The site posed a mixed chemical problem: a binder had to cover exposed aromatic and aliphatic side chains while accommodating the charged groups and backbone atoms around them. The target was a RelE/ParE family toxin of a type II toxin-antitoxin system from Flavobacteriales, and the binder was a 68-residue minibinder with two helices. All structures, and the binding outcomes drawn from them, were computed rather than measured.

Target sequence: MIEGNNPSYDIIWDHSAKEDLRLIFEFNKSKFSNEFAQKINIEIYEVVGNIVFLKQWQKDEILGEPYRRIVVRHYKVIYRISDNKTIRILMVFDVRQDPSKYKLE

Starting binder sequence: SEEEEKRRKKLQELKNKLVKNYDQGKDLAIEILKEAGASQEEIQEFRATYDEKLQKALDKLEKKMEAQ

Computed backbone of the complex, before any changes:
Amino acid sequence: MIEGNNPSYDIIWDHSAKEDLRLIFEFNKSKFSNEFAQKINIEIYEVVGNIVFLKQWQKDEILGEPYRRIVVRHYKVIYRISDNKTIRILMVFDVRQDPSKYKLE
Amino acid sequence: SEEEEKRRKKLQELKNKLVKNYDQGKDLAIEILKEAGASQEEIQEFRATYDEKLQKALDKLEKKMEAQ
């Protein structure tokens, strides 16, 4: 018997999070390589695809409720649980950036 | 048994959900690769790598279900 979260939740990527991924890919490709940029983005996609199976959706300490976060390498993926079993991916933030840019509209 | 059938159906539901979530990520990733000018060969390599990760995630899920 499986105990824990019900994985019926749908993942929805908000436009802003998609743009974050584009910028991250372009930056890593330019600074390092195409192979590295792909590896990083694959790791982010994999983590997001598994969010619904986590036993706990960890609160983001800086943004506060209702925001959740998961960390992959030096990136934070910010999400929230919305109505009707939807998880919205809101932002992918490089934690090495200026902290003042860590905000949601 | 009735319990085995319930577990099998639940496992299939979880697998279907995992595939759906991974496919969304795959479609987005391919969109980004195309926008960045990736060749057909690069896109095919990405698909292979990504599909391998999906398969590993499915195997892990099935293994977790068997241990319970």

Binder helix 1 initially supplied most of the interface. L14 and L18 lay against target F53, L28 and A29 against target Y45, and I32, L33 and A36 against target F25. Binder K17 and K20 formed salt bridges with target D10, as did E31 and E35 with target R22. From helix 2, F46, T49, Y50 and K53 gathered around target I42. Each step was made on the best design so far, termed the parent sequence, and only improvements were carried forward.

Step 1 gave a binder carrying L14E, Y22H and E35S, which underperformed the parent sequence in predicted binding. In the parent, L14 had rested on target P7 and F53, Y22 had hydrogen-bonded to target N50, and E35 had paired with target R22. The variant could not be placed reliably. A carboxylate beside nonpolar rings was one plausible cost, but the three mutations were not separated.

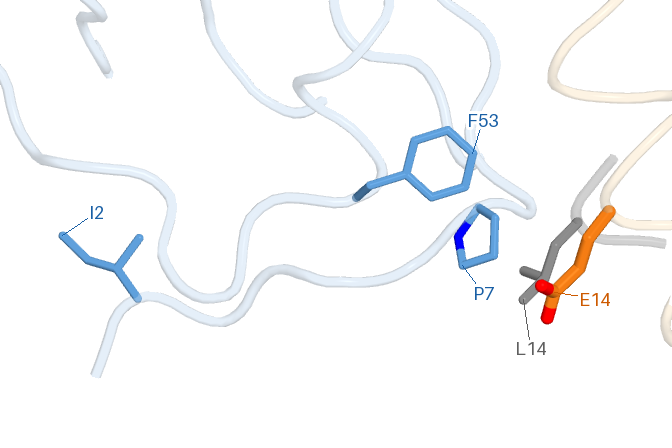
L14E near target I2, P7 and F53, with the old side chain gray, the new one orange and target residues blue. These views use one predicted model apiece and draw its polar contacts as dashes; the text goes by what most predictions agree on, which may be fewer bonds.

In step 2, binding was modelled for E35Y, and the result was a loss relative to the parent sequence. Tyrosine still lay against target R22 but could not replace the glutamate's salt bridge, and the bridge from binder E31 to that arginine also disappeared. In this setting, a negative charge appeared to suit position 35 better than an aromatic ring.

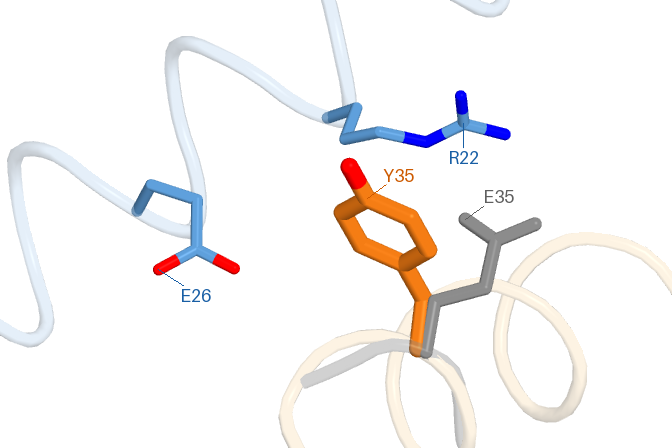
E35Y beside target R22 and E26.

The computation for step 3 placed K10R with E31D and E35L far below the parent sequence. No dependable binding mode emerged. Binder K10 had only grazed target P7, whereas both glutamates had paired with target R22. Shortening one acid and removing the other may have disturbed that pairing, and aspartate also favors helices less than glutamate does.

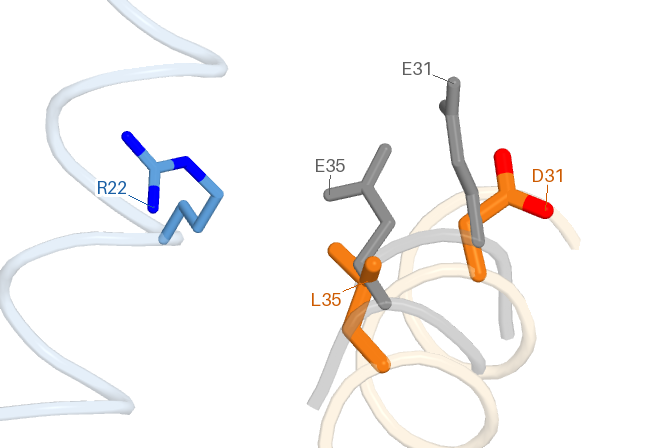
E35L and E31D beside target R22.

The K17T and M65K variant of step 4 was expected to bind on par with the parent sequence. Binder K17 had stretched along target P7, S8 and Y9 and paired with target D10. The shorter threonine reached only P7, touching it and hydrogen-bonding to its backbone, which may have offset the loss. Position 65 made no persistent contact in either form.

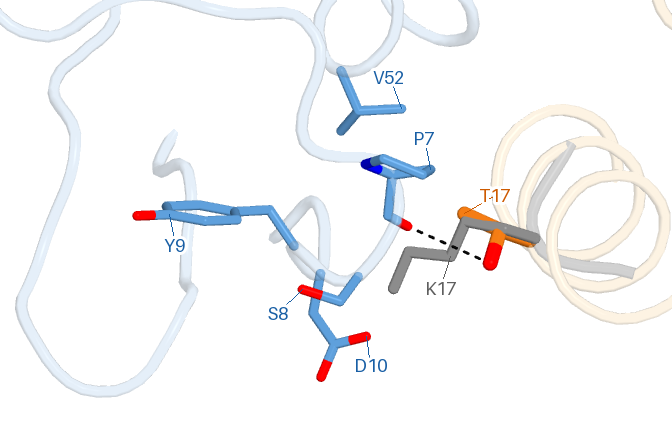
K17T with target P7, S8, Y9, D10 and V52.

Introducing L18M and K20P in step 5 sharply decreased predicted affinity. Binder L18 had covered target F53 and K20 had paired with target D10, but the variant's placement was too uncertain to assign contacts. Proline lacks the amide hydrogen needed within a helix, so distortion of helix 1 was the likeliest explanation.

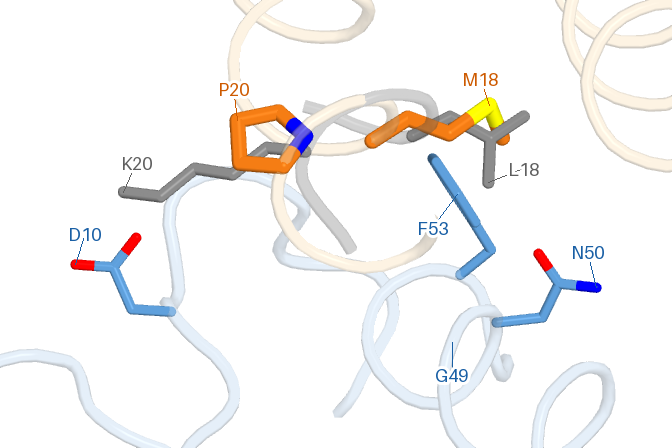
L18M and K20P with target D10, G49, N50 and F53.

The Q24M and E31R variant of step 6 was dropped, with far weaker predicted binding. It had no well-defined position on the target. Methionine could not reproduce the side-chain hydrogen bond from Q24 to the backbone of target I11, and arginine put a positive charge where E31 had paired with target R22. Repulsion was a reasonable, though untested, explanation.

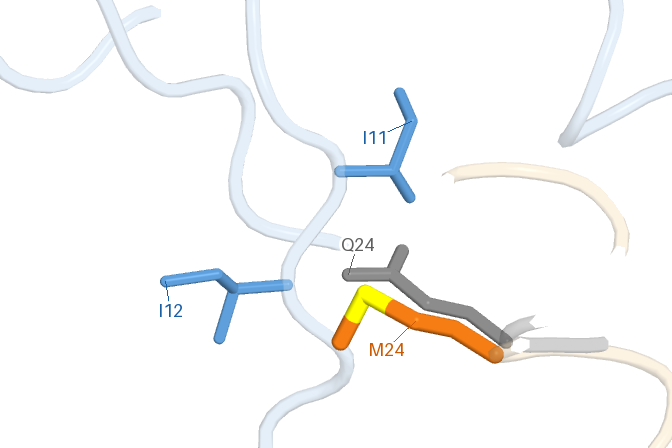
Q24M beside target I11 and I12.

Step 7 produced a binder carrying I32Q, which fell short of the parent sequence in modelled binding. Isoleucine had nestled among target L21, R22 and F25. Glutamine hydrogen-bonded to target Y45 and the backbone of target K18 but left F25, and binder E31 and E35 lost their salt bridges. The new polar bonds apparently did not repay the loss of nonpolar fit.

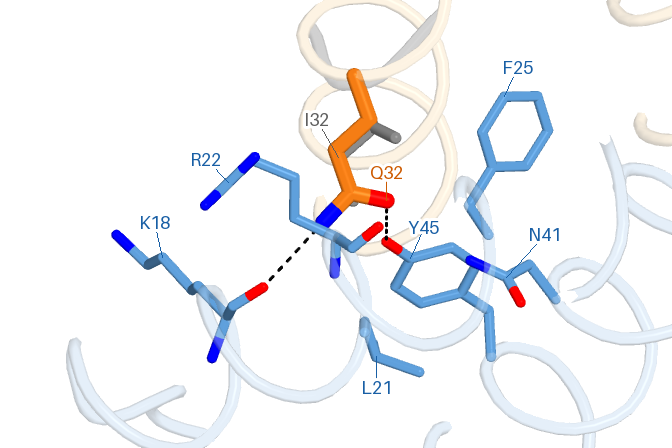
I32Q among target K18, L21, R22, F25, N41 and Y45.

Step 8 examined L18F, K20V and M65Q, and the result was a predicted loss of binding. Phenylalanine kept target F53 and also reached target N50, valine gave up the salt bridge to target D10, and position 65 remained unengaged. Nearby, binder N21 and Y22 no longer lay against target G49, and Y22 lost its hydrogen bond to N50. The larger ring may have crowded these neighbors, although valine's low helix propensity could also have contributed.

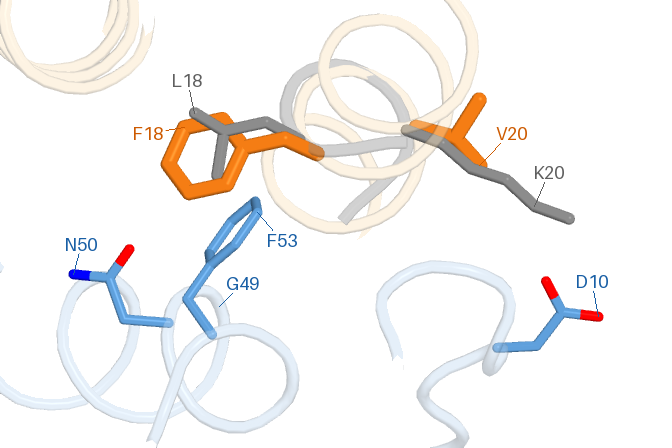
L18F and K20V with target D10, G49, N50 and F53.

In step 9, the prediction put K20R with Y22L and Q68M about level with the parent sequence. Arginine did not maintain the salt bridge to target D10. Leucine only skimmed target Y45, E46 and G49, without the tyrosine's hydrogen bond to target N50, and position 68 had no lasting contact. Neither lost polar interaction therefore seemed indispensable.

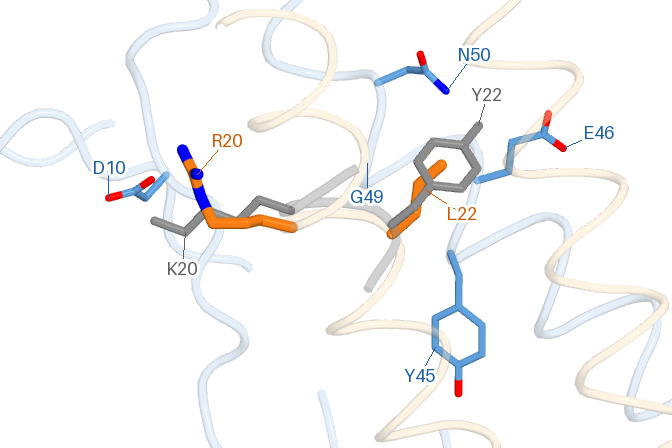
Y22L and K20R with target D10, Y45, E46, G49 and N50.

For the E42D variant of step 10, the expected binding was similar to that of the parent sequence. The shorter acid lost its hydrogen bond to target N34 and merely brushed that residue and target Q38. Elsewhere, binder Y22 gained a hydrogen bond to target E46, while K17 and N21 lost some packing. The bond to N34 appeared either minor or readily offset.

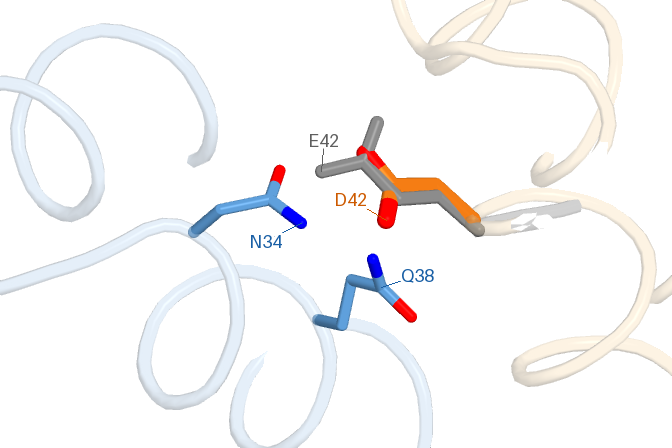
E42D beside target N34 and Q38.

Introducing L18M, E31W and K53Y in step 11 left predicted affinity essentially unchanged. Methionine retained target F53 and tyrosine retained target I42. Tryptophan lay against target K18 and R22, whose long side chains offer nonpolar surface as well as charge. This packing may have compensated for the loss of the salt bridges from binder E31 and E35 and of the hydrogen bond from Y22.

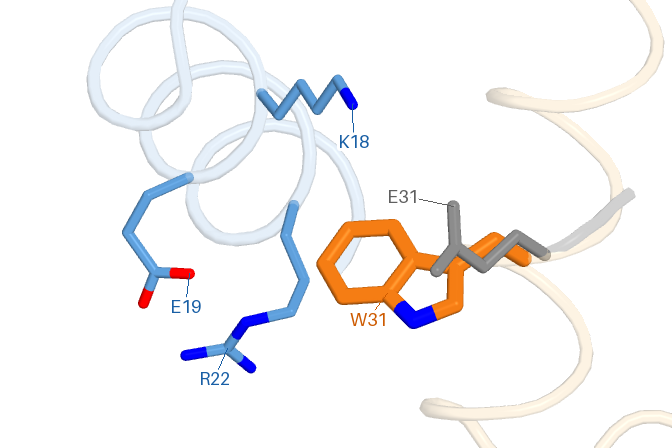
E31W with target K18, E19 and R22.

The Y50M variant of step 12 was kept, since it was predicted to bind better, and became the parent sequence. Like tyrosine, methionine contacted target I42 and Y45, and its flexible chain may have fitted them more comfortably. Helix 1 contacts also changed: K17 and N21 settled against target D10, and N21 gained a hydrogen bond to the backbone of target Y9, while Q24 lost its bond to target I11. The gain belonged to this mutation, but its mechanism was uncertain.

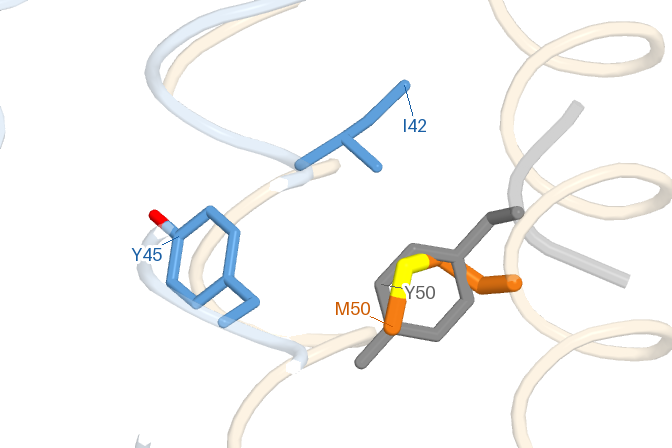
Y50M beside target I42 and Y45.

The binder of step 13, carrying E31D and I32L, greatly underperformed the parent sequence in predicted binding. No trustworthy arrangement of the complex was obtained. Both mutations were conservative, yet one shortened the acid facing target R22 and the other moved the branch point of the side chain among target L21, R22 and F25. Reach or shape seemed to matter here, although either mutation could have been responsible.

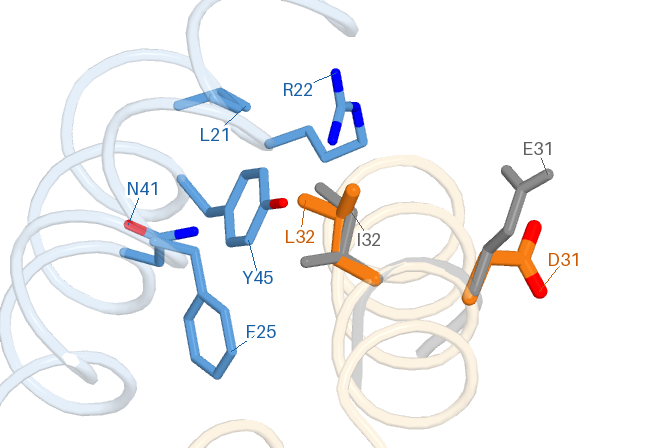
I32L and E31D with target L21, R22, F25, N41 and Y45.

Binding was computed for E35L with A57P in step 14, and the result was a large loss. The variant's contacts could not be established. Leucine removed a charge that had paired with target R22. Binder A57 had made only glancing contact with target N50 and F53, so any cost of proline probably arose from disruption of helix 2.

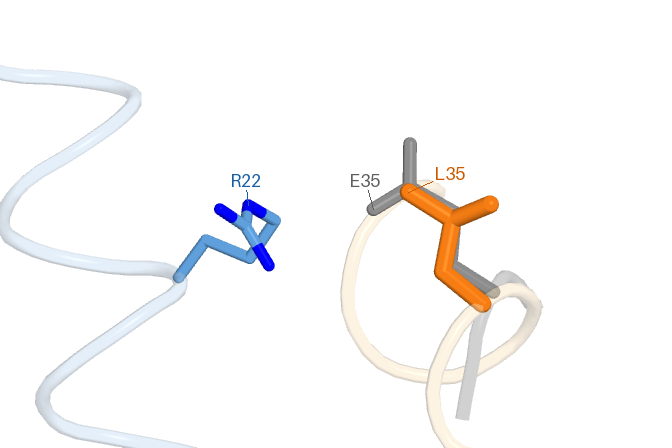
E35L beside target R22.

Modelling in step 15 placed N21R with K64Y far below the parent sequence. Binder N21 had hydrogen-bonded to the backbone of target Y9 and I11, whereas arginine bonded to that of target P7 and Y9 and lay against I11 and V52. Tyrosine kept a hydrogen bond to target N5 but not the lysine's bond to its backbone. Binder K17 lost packing on target Y9 and D10, and L18 left target F53, suggesting that the long arginine displaced its neighbors.

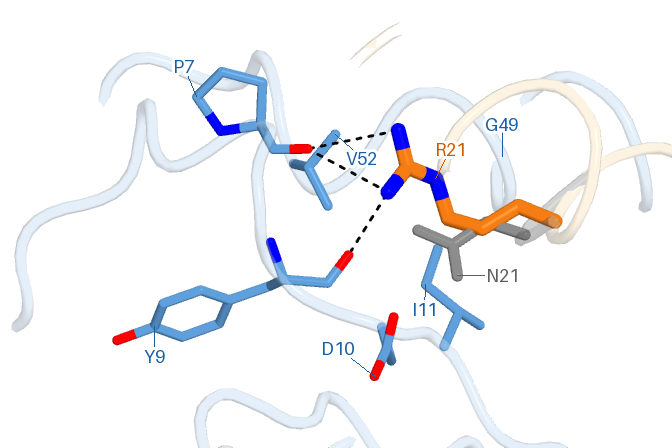
N21R among target P7, Y9, D10, I11, G49 and V52.

The R8E, G25A and K60R variant of step 16 was expected to bind more strongly than the parent sequence, and replaced it. Position 8 stayed clear of the target, alanine lightly touched target W13 and Y45 as glycine had, and arginine succeeded lysine against target F53. Binder F46 gained contact with target Y45. These small differences did not clearly explain the gain, although replacing glycine may have steadied helix 1.

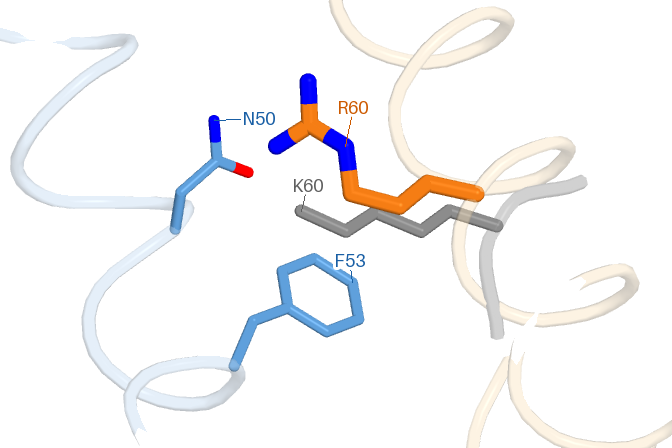
K60R beside target N50 and F53.

Introducing A25M, R60N and K64F in step 17 left modelled affinity about the same. Methionine extended across target W13, Y45, V48 and G49, asparagine stayed against target F53, and phenylalanine covered target N5 and P7 where lysine had made little contact. The broader packing brought no net benefit, for reasons the contacts did not reveal.

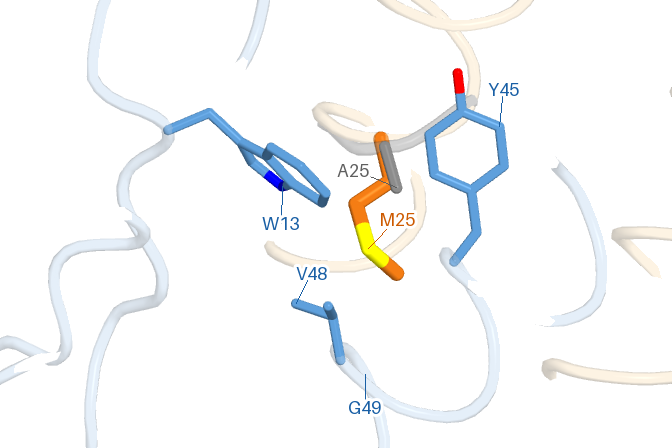
A25M among target W13, Y45, V48 and G49.

The L28I and E42Q variant of step 18 was retained as the parent sequence, with better predicted binding. Isoleucine contacted target W13 and K18 as leucine had, while glutamine lost the hydrogen bond to target N34. Binder Q24 regained its bond to the backbone of target I11, and N21 lost its bonds to the backbone of target Y9 and I11. Altered branching or removal of a charge may have reseated the binder, but neither mutation was tested alone.

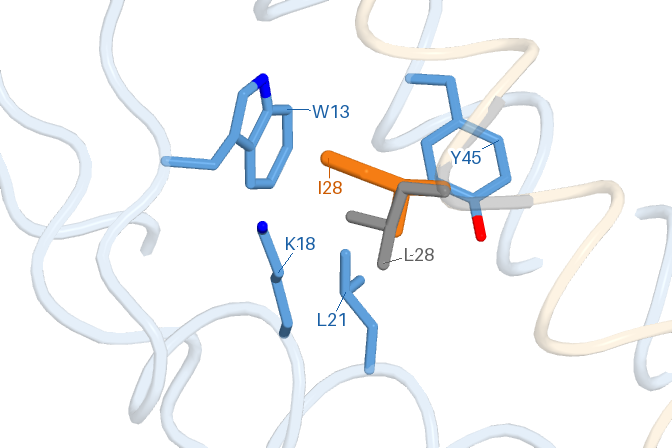
L28I with target W13, K18, L21 and Y45.

Step 19 gave a binder carrying L14I and A36S, which fell far short of the parent sequence in predicted binding. Isoleucine kept target P7 and added target S8, while serine stayed against target F25 and added a hydrogen bond to target K29. Binder N21 recovered its backbone bonds, but Q24 lost its own and M50 left target I42. A hydroxyl beside F25 may have been unfavorable, although the contacts did not account for so large a loss.

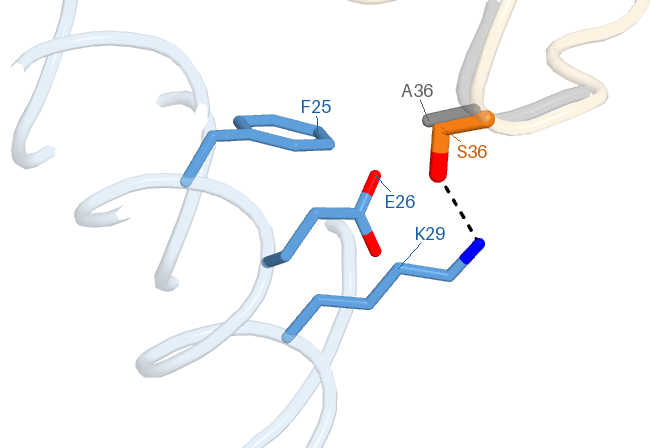
A36S beside target F25, E26 and K29.

The best design overall was that of step 18, which carried R8E, G25A, L28I, E42Q, Y50M and K60R. It was predicted to bind far better than the starting design, and its interface was modelled with confidence.

Final binder sequence: SEEEEKREKKLQELKNKLVKNYDQAKDIAIEILKEAGASQEQIQEFRATMDEKLQKALDRLEKKMEAQ

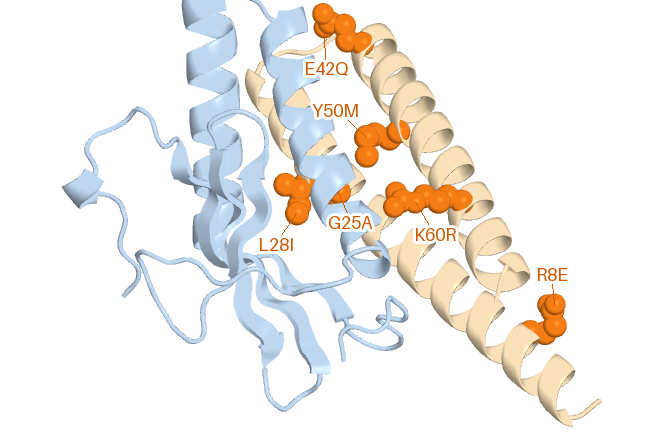
The final complex, with the target pale blue, the binder pale orange and side chains that differ from the start as orange spheres.

Taken together, the predictions favored a closely fitted nonpolar face on two unbroken helices. On binder helix 1, this comprised L14 against target P7, L18 against target V52 and F53, A25 and A29 against target Y45, I28 against target W13 and K18, and I32, L33 and A36 around target F25. On helix 2, F46, T49, M50 and K53 covered target I42, with R60 and L61 against target F53. Single mutations supported methionine over tyrosine at position 50, isoleucine over glutamine at 32, and glutamate over tyrosine at 35, opposite target R22.

Around this face, the favored design kept the amides N21 and Q24 bonded to the target backbone and lysines opposite target D10, although individual polar contacts from binder positions 17, 20, 22 and 42 could be lost without a net penalty. The predictions disfavored every variant that put proline in a helix or replaced I32 or E35. They also disfavored those with aspartate or arginine at 31, arginine at 21, serine at 36 or a replacement for L14, though these were seen only alongside other mutations. Added hydrogen bonds or bulk did not reliably improve predicted binding, and the gains came with modest changes to side chains that largely kept their existing partners.